The starting design is a nanobody that the model cannot seat on its target in any confident pose. That target is a KipI-family sensor histidine kinase inhibitor from Alphaproteobacteria, possibly just one domain of it.

Target: MGAEAKPRYLPAGESALVVEFGQTIDPALHDRVLALDAAIAGARFEGVNETVPTYRSLMVHFDPGRWTMQALAEMLDRLETAHSPRAAPKRWRIPACYDPPFGEDLAEAAAILGVREDAIVAAHSGALFRVYMYGFAPGFMYLGGSFGGLPAELQISRRATPRPPAPPGSLLIAGGQALITGVAMPTGWYAIGRTPVKTFERRRERMFFADVGDEIVFEPIDAATFEIMSAAAEAGDLVAREDTLQDSNP

Starting nanobody: QVQLQESGGGLVQAGGSLRLSCAVSGSIFNIGIMDWYRQAPGKQRELVASLISGGYTEYADSVKGRFTITRDNAKNTVYLQMNSLKPEDTAVYYCHAVARTRSRPSRWGQYWGQGTQVTVSS

Computed backbone of the complex, before any changes:
Amino acid sequence: MGAEAKPRYLPAGESALVVEFGQTIDPALHDRVLALDAAIAGARFEGVNETVPTYRSLMVHFDPGRWTMQALAEMLDRLETAHSPRAAPKRWRIPACYDPPFGEDLAEAAAILGVREDAIVAAHSGALFRVYMYGFAPGFMYLGGSFGGLPAELQISRRATPRPPAPPGSLLIAGGQALITGVAMPTGWYAIGRTPVKTFERRRERMFFADVGDEIVFEPIDAATFEIMSAAAEAGDLVAREDTLQDSNP
Amino acid sequence: QVQLQESGGGLVQAGGSLRLSCAVSGSIFNIGIMDWYRQAPGKQRELVASLISGGYTEYADSVKGRFTITRDNAKNTVYLQMNSLKPEDTAVYYCHAVARTRSRPSRWGQYWGQGTQVTVSS
């Protein structure tokens, strides 16, 4: 019926097609993104070169010598996604330090939002996040609310001019989104804290410990605890903890 | 199947230059990092250069200013330009990629080439 609105098919340049499921950050829309992504991978279409999941859309890169955008859109619209299995999400507990010398932009963000710094910290550490996507930079873990949008205390617009590179493990907010950085990179987002967790570590069996669709809860730690955990992470240990509870009863 | 194939190794005099290539083929969805590692006899493998998504590069201190990593996205090929080579640069050089594959599009994996020998004579 109307439970699954028809997606929009939008050209992106000459060799990419965006399948857009909605306009909001919504876990139900994201479930549709992941189902389509898995179905495309399983179908093995010749001339479909890669896909990029986002918060609410899937970008599909294709060979324009093998597909027109209209033909690809018609094929994707008919593709059955209901039988493409996905693993159950995990929940990860992530240590986060919001205290100096970390949280370099916390005071600035609080001033822009017209709230107290501790209100931003409470909102961030009190939220249940979902991992919506990894960006082009490996380990850049893009987050949003697991049940819907983020609280107003985290709703800050991006900077007009990027700040200097944020170190790995920076906890960033902007645009109704949150992010854990994996590598140092300039950003228009606001750094409100730091985690000792390495979202990406070449020495681990699972280089990215969290899958897209997993849940994140931040646990505040002080700077002394951060230093201890950071030393363990630098040695190659995963300092995030998997929560054994799979069912969340509000 | 993902394959990484190095080429361009060989014997070179100290102070000389060499350019390594790594061609990436197979069922790759996305490539997020392209790396060069090296392993000298009796030593552990070490990271030499990384090209990270977004165009950011990182280098080991021992090669900064002498080595340059670049990428040709159209050819799915990464290069390591090695200038002012020293005998201590003698090693097997490995191409390494962090990528998603078609069979596991939600997960990043690691992929290694077979290596190419670089020998720098004094």
């Amino acid at each position: 019926m109307g439970a699954e609105a028809k997606p929009r098919y939008l050209p992106a340049g000459e060799s990419a097609l965006v399948v857009e499921f909605g306009q909001t950050i919504d876990p139900a829309l994201h479930d549709r993104v992941l189902a389509l992504d898995a179905a495309i991978a399983g179908a093995r279409f010749e001339g479909v070169n890669e896909t990029v999941p986002t918060y609410r859309s899937l970008m599909v890169h294709f060979d324009p010598g093998r597909w027109t955008m209209q033909a690809l859109a018609e094929m994707l619209d008919r593709l059955e996604t209901a039988h493409s299995p996905r693993a159950a999400p995990k929940r990860w507990r992530i240590p986060a330090c919001y205290d100096p010398p970390f949280g370099e932009d916390l005071a600035e963000a609080a001033a822009i939002l017209g709230v107290r710094e501790d209100a931003i910290v409470a909102a961030h550490s009190g939220a249940l996040f979902r991992v919506y996507m990894y960006g082009f930079a490996p380990g850049f873990m893009y987050l949003g609310g697991s049940f819907g949008g983020l609280p107003a205390e985290l709703q800050i617009s991006r900077r007009a001019t990027p700040r200097p590179p944020a170190p790995p493990g920076s906890l960033l907010i902007a645009g109704g989104q949150a992010l854990i950085t994996g590598v140092a990179m300039p950003t228009g987002w606001y750094a409100i804290g730091r985690t000792p967790v390495k979202t990406f570590e070449r020495r681990r069996e699972r280089m990215f410990f969290a899958d897209v669709g997993d849940e994140i809860v931040f646990e505040p730690i002080d700077a002394a605890t951060f230093e201890i955990m950071s030393a363990a992470a630098e040695a190659g240990d995963l300092v995030a903890r998997e929560d054994t509870l799979q069912d969340s009863n509000p | 199947q993902v394959q990484l194939q190095e080429s361009g190794g060989g014997l070179v005099q100290a102070g000389g230059s060499l350019r390594l290539s790594c061609a990436v083929s197979g069922s790759i969805f996305n490539i997020g990092i392209m790396d060069w590692y090296r392993q000298a006899p009796g030593k552990q493998r070490e990271l030499v250069a990384s090209l990270i998504s977004g165009g950011y590069t990182e280098y080991a201190d021992s090669v900064k200013g002498r080595f340059t990593i670049t990428r040709d996205n159209a050819k799915n090929t990464v290069y390591l330009q090695m200038n002012s080579l020293k005998p201590e640069d003698t090693a097997v050089y490995y191409c390494h990629a962090v990528a998603r594959t078609r069979s596991r599009p939600s997960r990043w994996g690691q992929y290694w080439g077979q290596g190419t020998q670089v020998t720098v004579s004094s």

All structures and binding changes here come from a computer model's assessment of each variant's interface, and none is measured. Residues are numbered sequentially along each chain, not by an antibody scheme. Every replacement is made in the binder, on the running best, which at first is the starting design.

## Position 50

S50 lies in CDR2 and, without a settled pose, has no known partner. Does S50→Y weaken binding?

Prediction: Yes, it does. The tyrosine variant also lacks a reliable pose, so no contacts explain the drop, and serine stays.

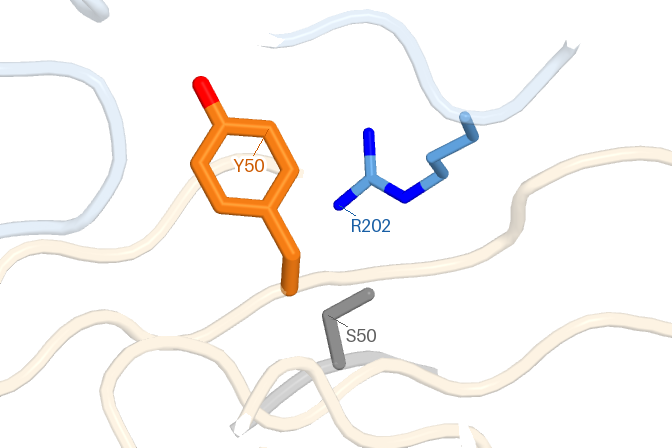
Close-up of S50→Y near the target's R202, with the old side chain gray, the new one orange and target residues blue. Only one of the repeated predictions is pictured each time, with dashes for its possible hydrogen bonds; the text goes by what most predictions agree on, which may be fewer bonds.

## Position 30

N30 is in CDR1, likewise with no assignable contacts. Is binding stronger or weaker with N30→Y?

Prediction: Weaker. An extra aromatic ring does not settle the binder onto the target, and the cause of the loss is unclear. Asparagine is kept.

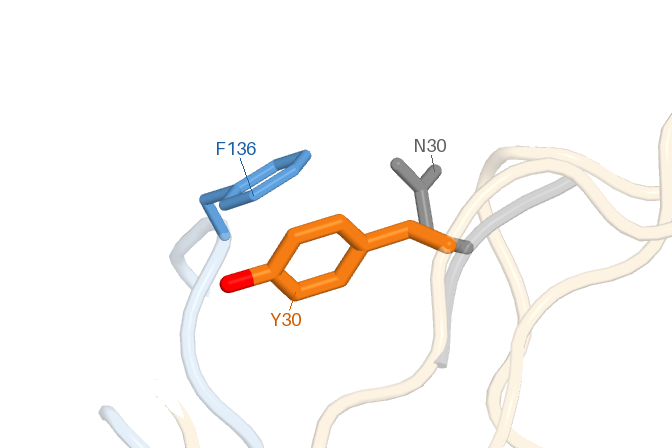
Close-up of N30→Y with the target's F136, the old binder laid onto the new pose.

## Positions 33, 100 and 108

I33 belongs to CDR1, and R100 and W108 to CDR3; none has a defined partner. Which direction does binding move with I33→A + R100→Q + W108→G?

Prediction: Sharply upward. A confident pose appears, in which A33 grazes the target's R202, Q100 rests against its F208, and G108 makes no lasting contact. Shedding bulk and a positive charge may let the loops fit, though this variant cannot apportion the credit. All three replacements enter the running best.

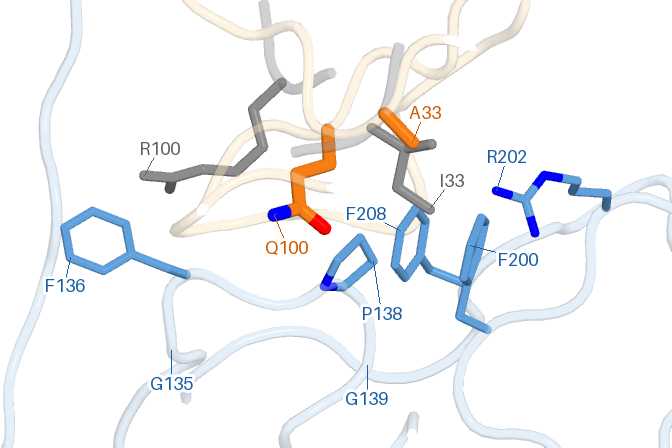
Close-up of R100→Q and I33→A with target residues G135, F136, P138, G139, F200, R202 and F208.

## Position 58

E58 in CDR2 only brushes the target's V183. Does E58→D damage binding?

Prediction: It doesn't; binding is stable. The shorter aspartate keeps the charge but loses that faint touch, which probably contributes little. The running best retains E58.

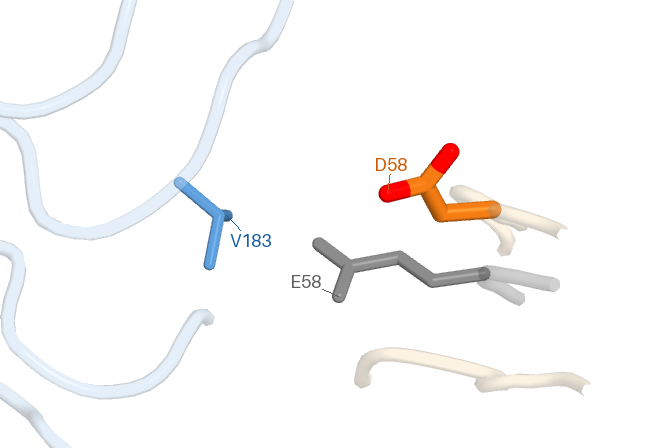
Close-up of E58→D with the target's V183.

## Position 110

Q110 in CDR3 lies against the target's M207. Is Q110→D worth making?

Prediction: Probably, yes; binding improves. Aspartate lies against M207 too, so the contacts leave the gain unexplained. A negative charge might suit the vicinity of the target's R202, but no salt bridge to it appears. D110 is carried forward.

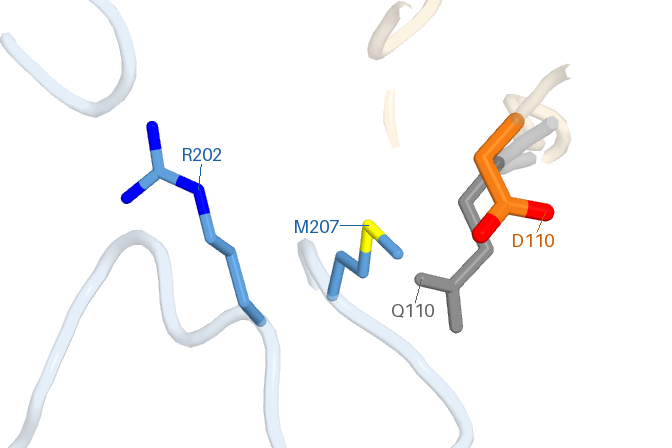
Close-up of Q110→D with the target's R202 and M207.

## Positions 35, 53 and 96

D35 in CDR1 forms a salt bridge with the target's R202. S53 in CDR2 sits against the target's F136, and H96 in CDR3 just reaches its M207. What is the likely effect of D35→W + S53→I + H96→V?

Prediction: A large loss in binding. The model can no longer place the binder with confidence. Trading an arginine's acidic partner for a bulky, neutral ring is a plausible cause, but either other replacement could contribute. None is kept.

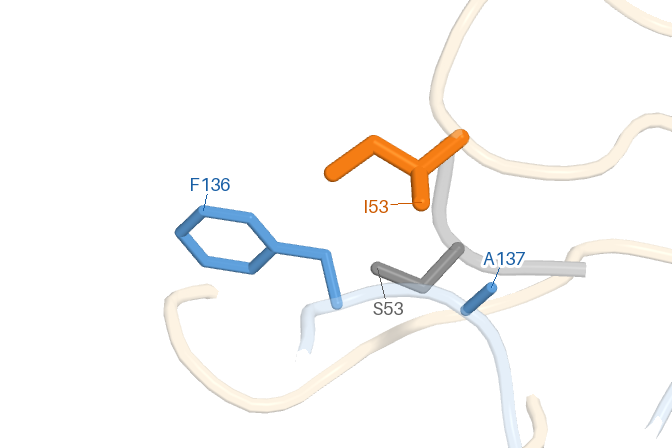
Close-up of S53→I with the target's F136 and A137.

## Positions 52, 104 and 106

I52 in CDR2 packs against the target's P138. In CDR3, R104 leans on the target's D211, while S106 touches its F209 and hydrogen-bonds to D211 through both backbone and side chain. Does I52→T + R104→Q + S106→L weaken binding?

Prediction: Yes, severely. No dependable pose remains. Leucine has no hydroxyl to offer D211, glutamine lacks arginine's charge, and threonine gives P138 less nonpolar surface. Any of these could matter, and all three are dropped.

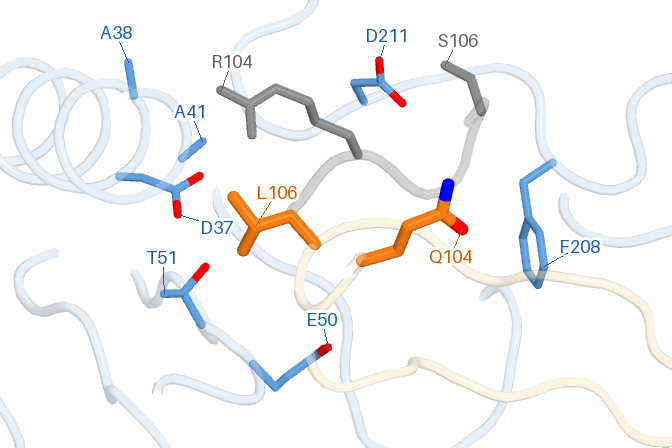
Close-up of S106→L and R104→Q, laid onto the earlier pose, with target residues D37, A38, A41, E50, T51, F208 and D211.

## Positions 29, 55 and 108

F29 in CDR1 rests on the target's N49, whereas G55 in CDR2 and G108 in CDR3 have no persistent partners. Stronger or weaker with F29→Y + G55→R + G108→W?

Prediction: Much weaker. The pose becomes uncertain again. Glycine can help a loop turn without touching the target, so large side chains at these sites may distort the loops, though the hydroxyl added at 29 cannot be ruled out. The running best stands.

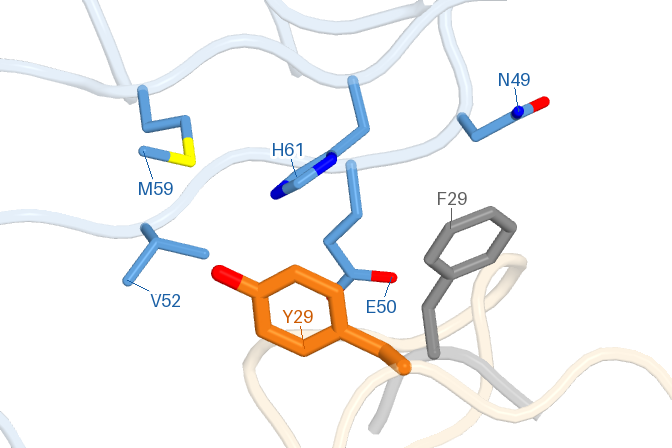
Close-up of F29→Y with target residues N49, E50, V52, M59 and H61.

## Position 103

S103 in CDR3 hydrogen-bonds to D37 on a target helix, touches the target's P53, and pairs backbone to backbone with its V212. Which way does binding move with S103→H?

Prediction: Downward. Histidine keeps the P53 contact and the V212 pairing, but only presses against D37, without the hydrogen bond. The binder's Y56 also leaves the target's M185. The ring seems to occupy the same site while giving up a polar bond and gaining no new partner, so S103 stays.

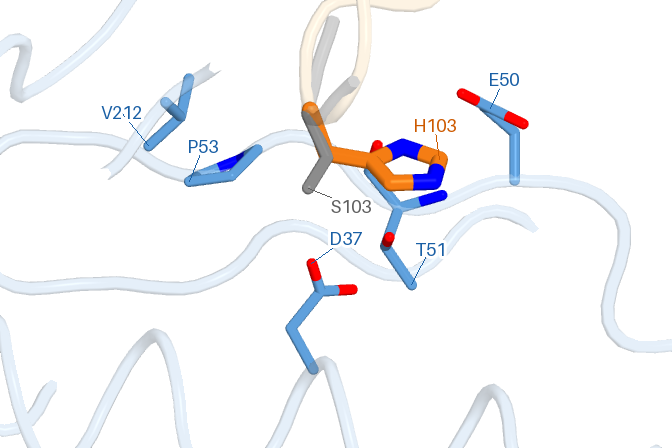
Close-up of S103→H with target residues D37, E50, T51, P53 and V212.

## Position 98

V98 in CDR3 nestles among the target's F200, M207 and F208. Does V98→G damage binding?

Prediction: It does; binding suffers badly. Glycine holds none of those contacts. The binder's I52, Y56 and Q100 pick up the target's F200, P138 and M207, respectively, but F29, Y56 and D110 each lose a former partner. Valine probably fills a hydrophobic hollow that this rearrangement cannot make up for, and it is retained.

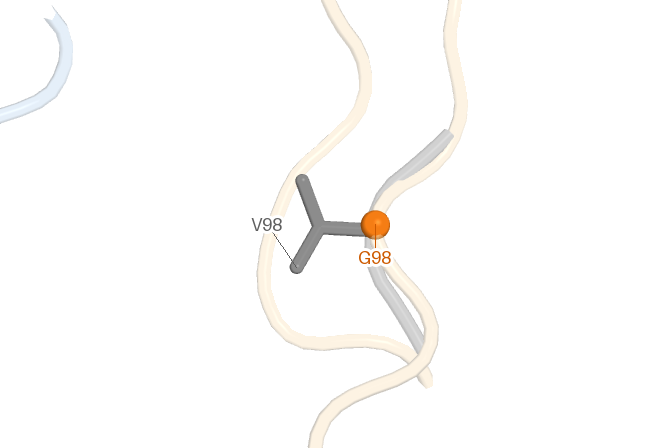
Close-up of V98→G, the old binder laid onto the new pose, with no target residues drawn.

## Positions 101, 104 and 105

Within CDR3, T101 skims the target's E50, R104 lies against its D211, and P105 packs against its Y134, F208 and D211. Is T101→P + R104→Y + P105→D worthwhile?

Prediction: Not for binding, which stays about level. D105 has no steady partner and Y104 only grazes the target's A38 and P85, but P101 now covers Y134 and F208. The binder's I28 and F29 gain backbone hydrogen bonds to the target's E50, while R102 and S103 lose some packing. The new proline may take over the old one's job, helping gains offset losses. The set is not adopted.

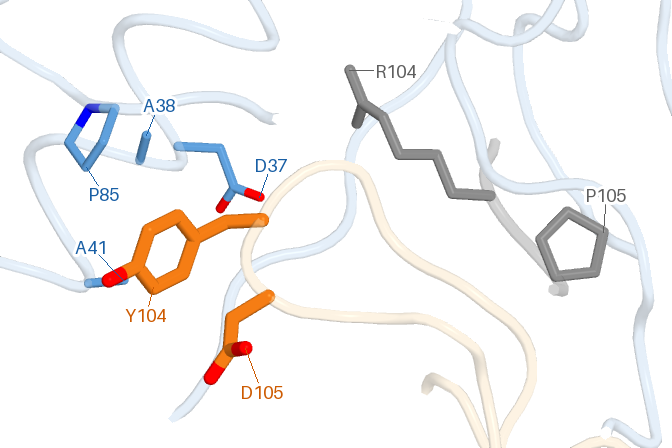
Close-up of R104→Y and P105→D, the old binder laid onto the new pose, with target residues D37, A38, A41 and P85.

## Position 100

Q100 in CDR3 hydrogen-bonds to the backbone of the target's G135 and packs against its P138 and F208. What is the likely effect of Q100→R, which restores the starting residue?

Prediction: A steep loss in binding. This replacement alone is enough to undo the confident pose, suggesting that glutamine matters to the earlier three-part gain. Its neutral amide can bond to backbone amid nonpolar rings, where a longer, charged arginine is probably hard to bury. Q100 remains.

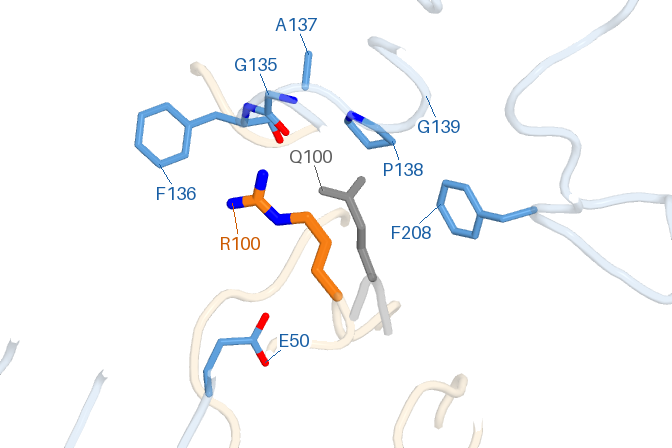
Close-up of Q100→R, laid onto the earlier pose, with target residues E50, G135, F136, A137, P138, G139 and F208.

## Position 105

P105 in CDR3 sits against the target's Y134, F208 and D211. Does P105→V alone weaken binding?

Prediction: Yes, greatly. The pose shifts and valine meets the target's A38 instead. The binder's S103 loses its pairing with V212, and S106 its contact with F209. Proline likely shapes the loop while covering the aromatic patch. The earlier variant that tolerates aspartate here has another proline, at 101, on that patch; this one has no such substitute. P105 is kept.

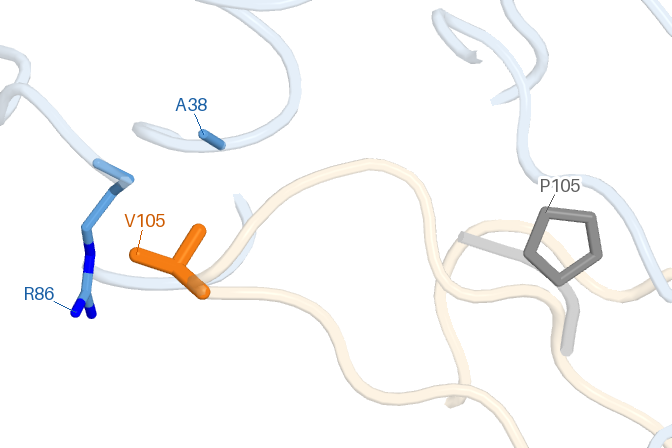
Close-up of P105→V, the old binder laid onto the new pose, with the target's A38 and R86.

## Position 104

R104 in CDR3 rests against the target's acidic D211. Is binding stronger or weaker with R104→F?

Prediction: Weaker. Phenylalanine still touches D211, so the likely cost is the positive charge beside that acid. The charge is not indispensable, since the Y104 variant holds level, but that one has two other replacements that may compensate. Arginine stays.

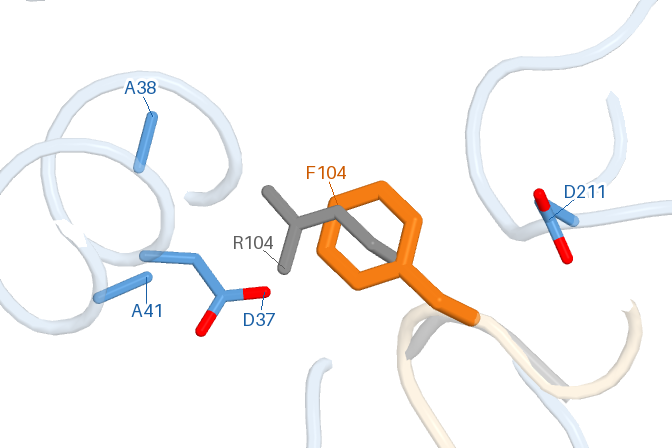
Close-up of R104→F with target residues D37, A38, A41 and D211.

## Position 103 again

S103 in CDR3 still bonds to the target's D37 and V212 and touches its P53. Which direction does binding move with S103→Y?

Prediction: Upward. The pose shifts, and tyrosine settles against the target's Y134, F136, A137, P138 and F208, with a hydrogen bond to the F136 backbone. The binder's F29 moves from N49 to E50, Q100 trades F208 for V52, N30 gains F136, and Y56 loses M185. Unlike histidine, which stays in serine's site, tyrosine reaches a broad, ring-rich surface that probably more than repays the lost bonds. Y103 joins the running best.

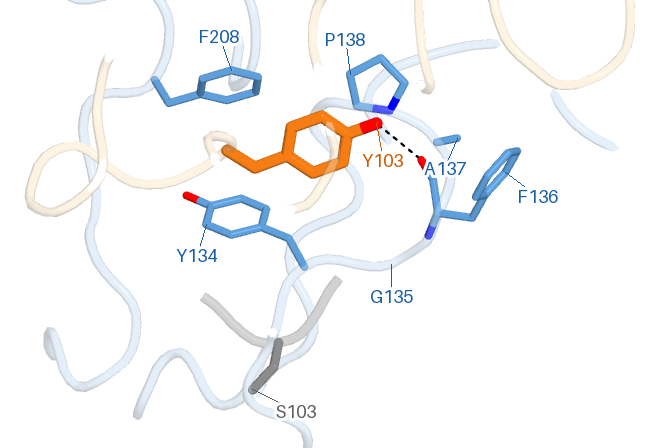
Close-up of S103→Y, the old binder laid onto the new pose, with target residues Y134, G135, F136, A137, P138 and F208.

## What the target wants

The best design overall carries I33→A + R100→Q + S103→Y + W108→G + Q110→D. It has a confidently modelled interface and is predicted to bind far better than the start.

Final nanobody: QVQLQESGGGLVQAGGSLRLSCAVSGSIFNIGAMDWYRQAPGKQRELVASLISGGYTEYADSVKGRFTITRDNAKNTVYLQMNSLKPEDTAVYYCHAVAQTRYRPSRGGDYWGQGTQVTVSS

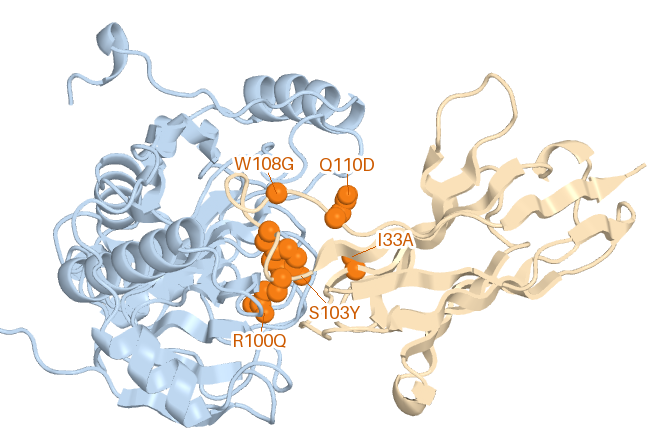
The whole final complex, with the target pale blue, the binder pale orange and side chains that differ from the start as orange spheres.

The predictions favor a CDR3 that covers the target's nonpolar loops. The binder needs a hydrophobic side chain such as V98 against F200, M207 and F208, and a tyrosine at 103 against Y134, F136, P138 and F208. A neutral Q100 bonds to the target's backbone at Y134 and G135, and P105 lies along its F208 to D211 stretch. From CDR2, I52 and S53 add packing on P138 and F136.

Around this core, the predictions favor matching polar partners, though most are not tested singly. The binder's D35 and S50 engage the target's R202. Its R102 pairs with E50, R104 with D37 and D211, and R107 with D37, while S106 hydrogen-bonds to D211. Aspartate is preferred at 110 for reasons the contacts leave open.

The replacements to avoid, by these predictions, are glycine at 98, arginine at 100, histidine at 103, phenylalanine at 104 and valine at 105, as well as tyrosine at 30 or 50 in the starting design. An aromatic ring alone is not enough; it appears to help when it finds a complementary surface on the target.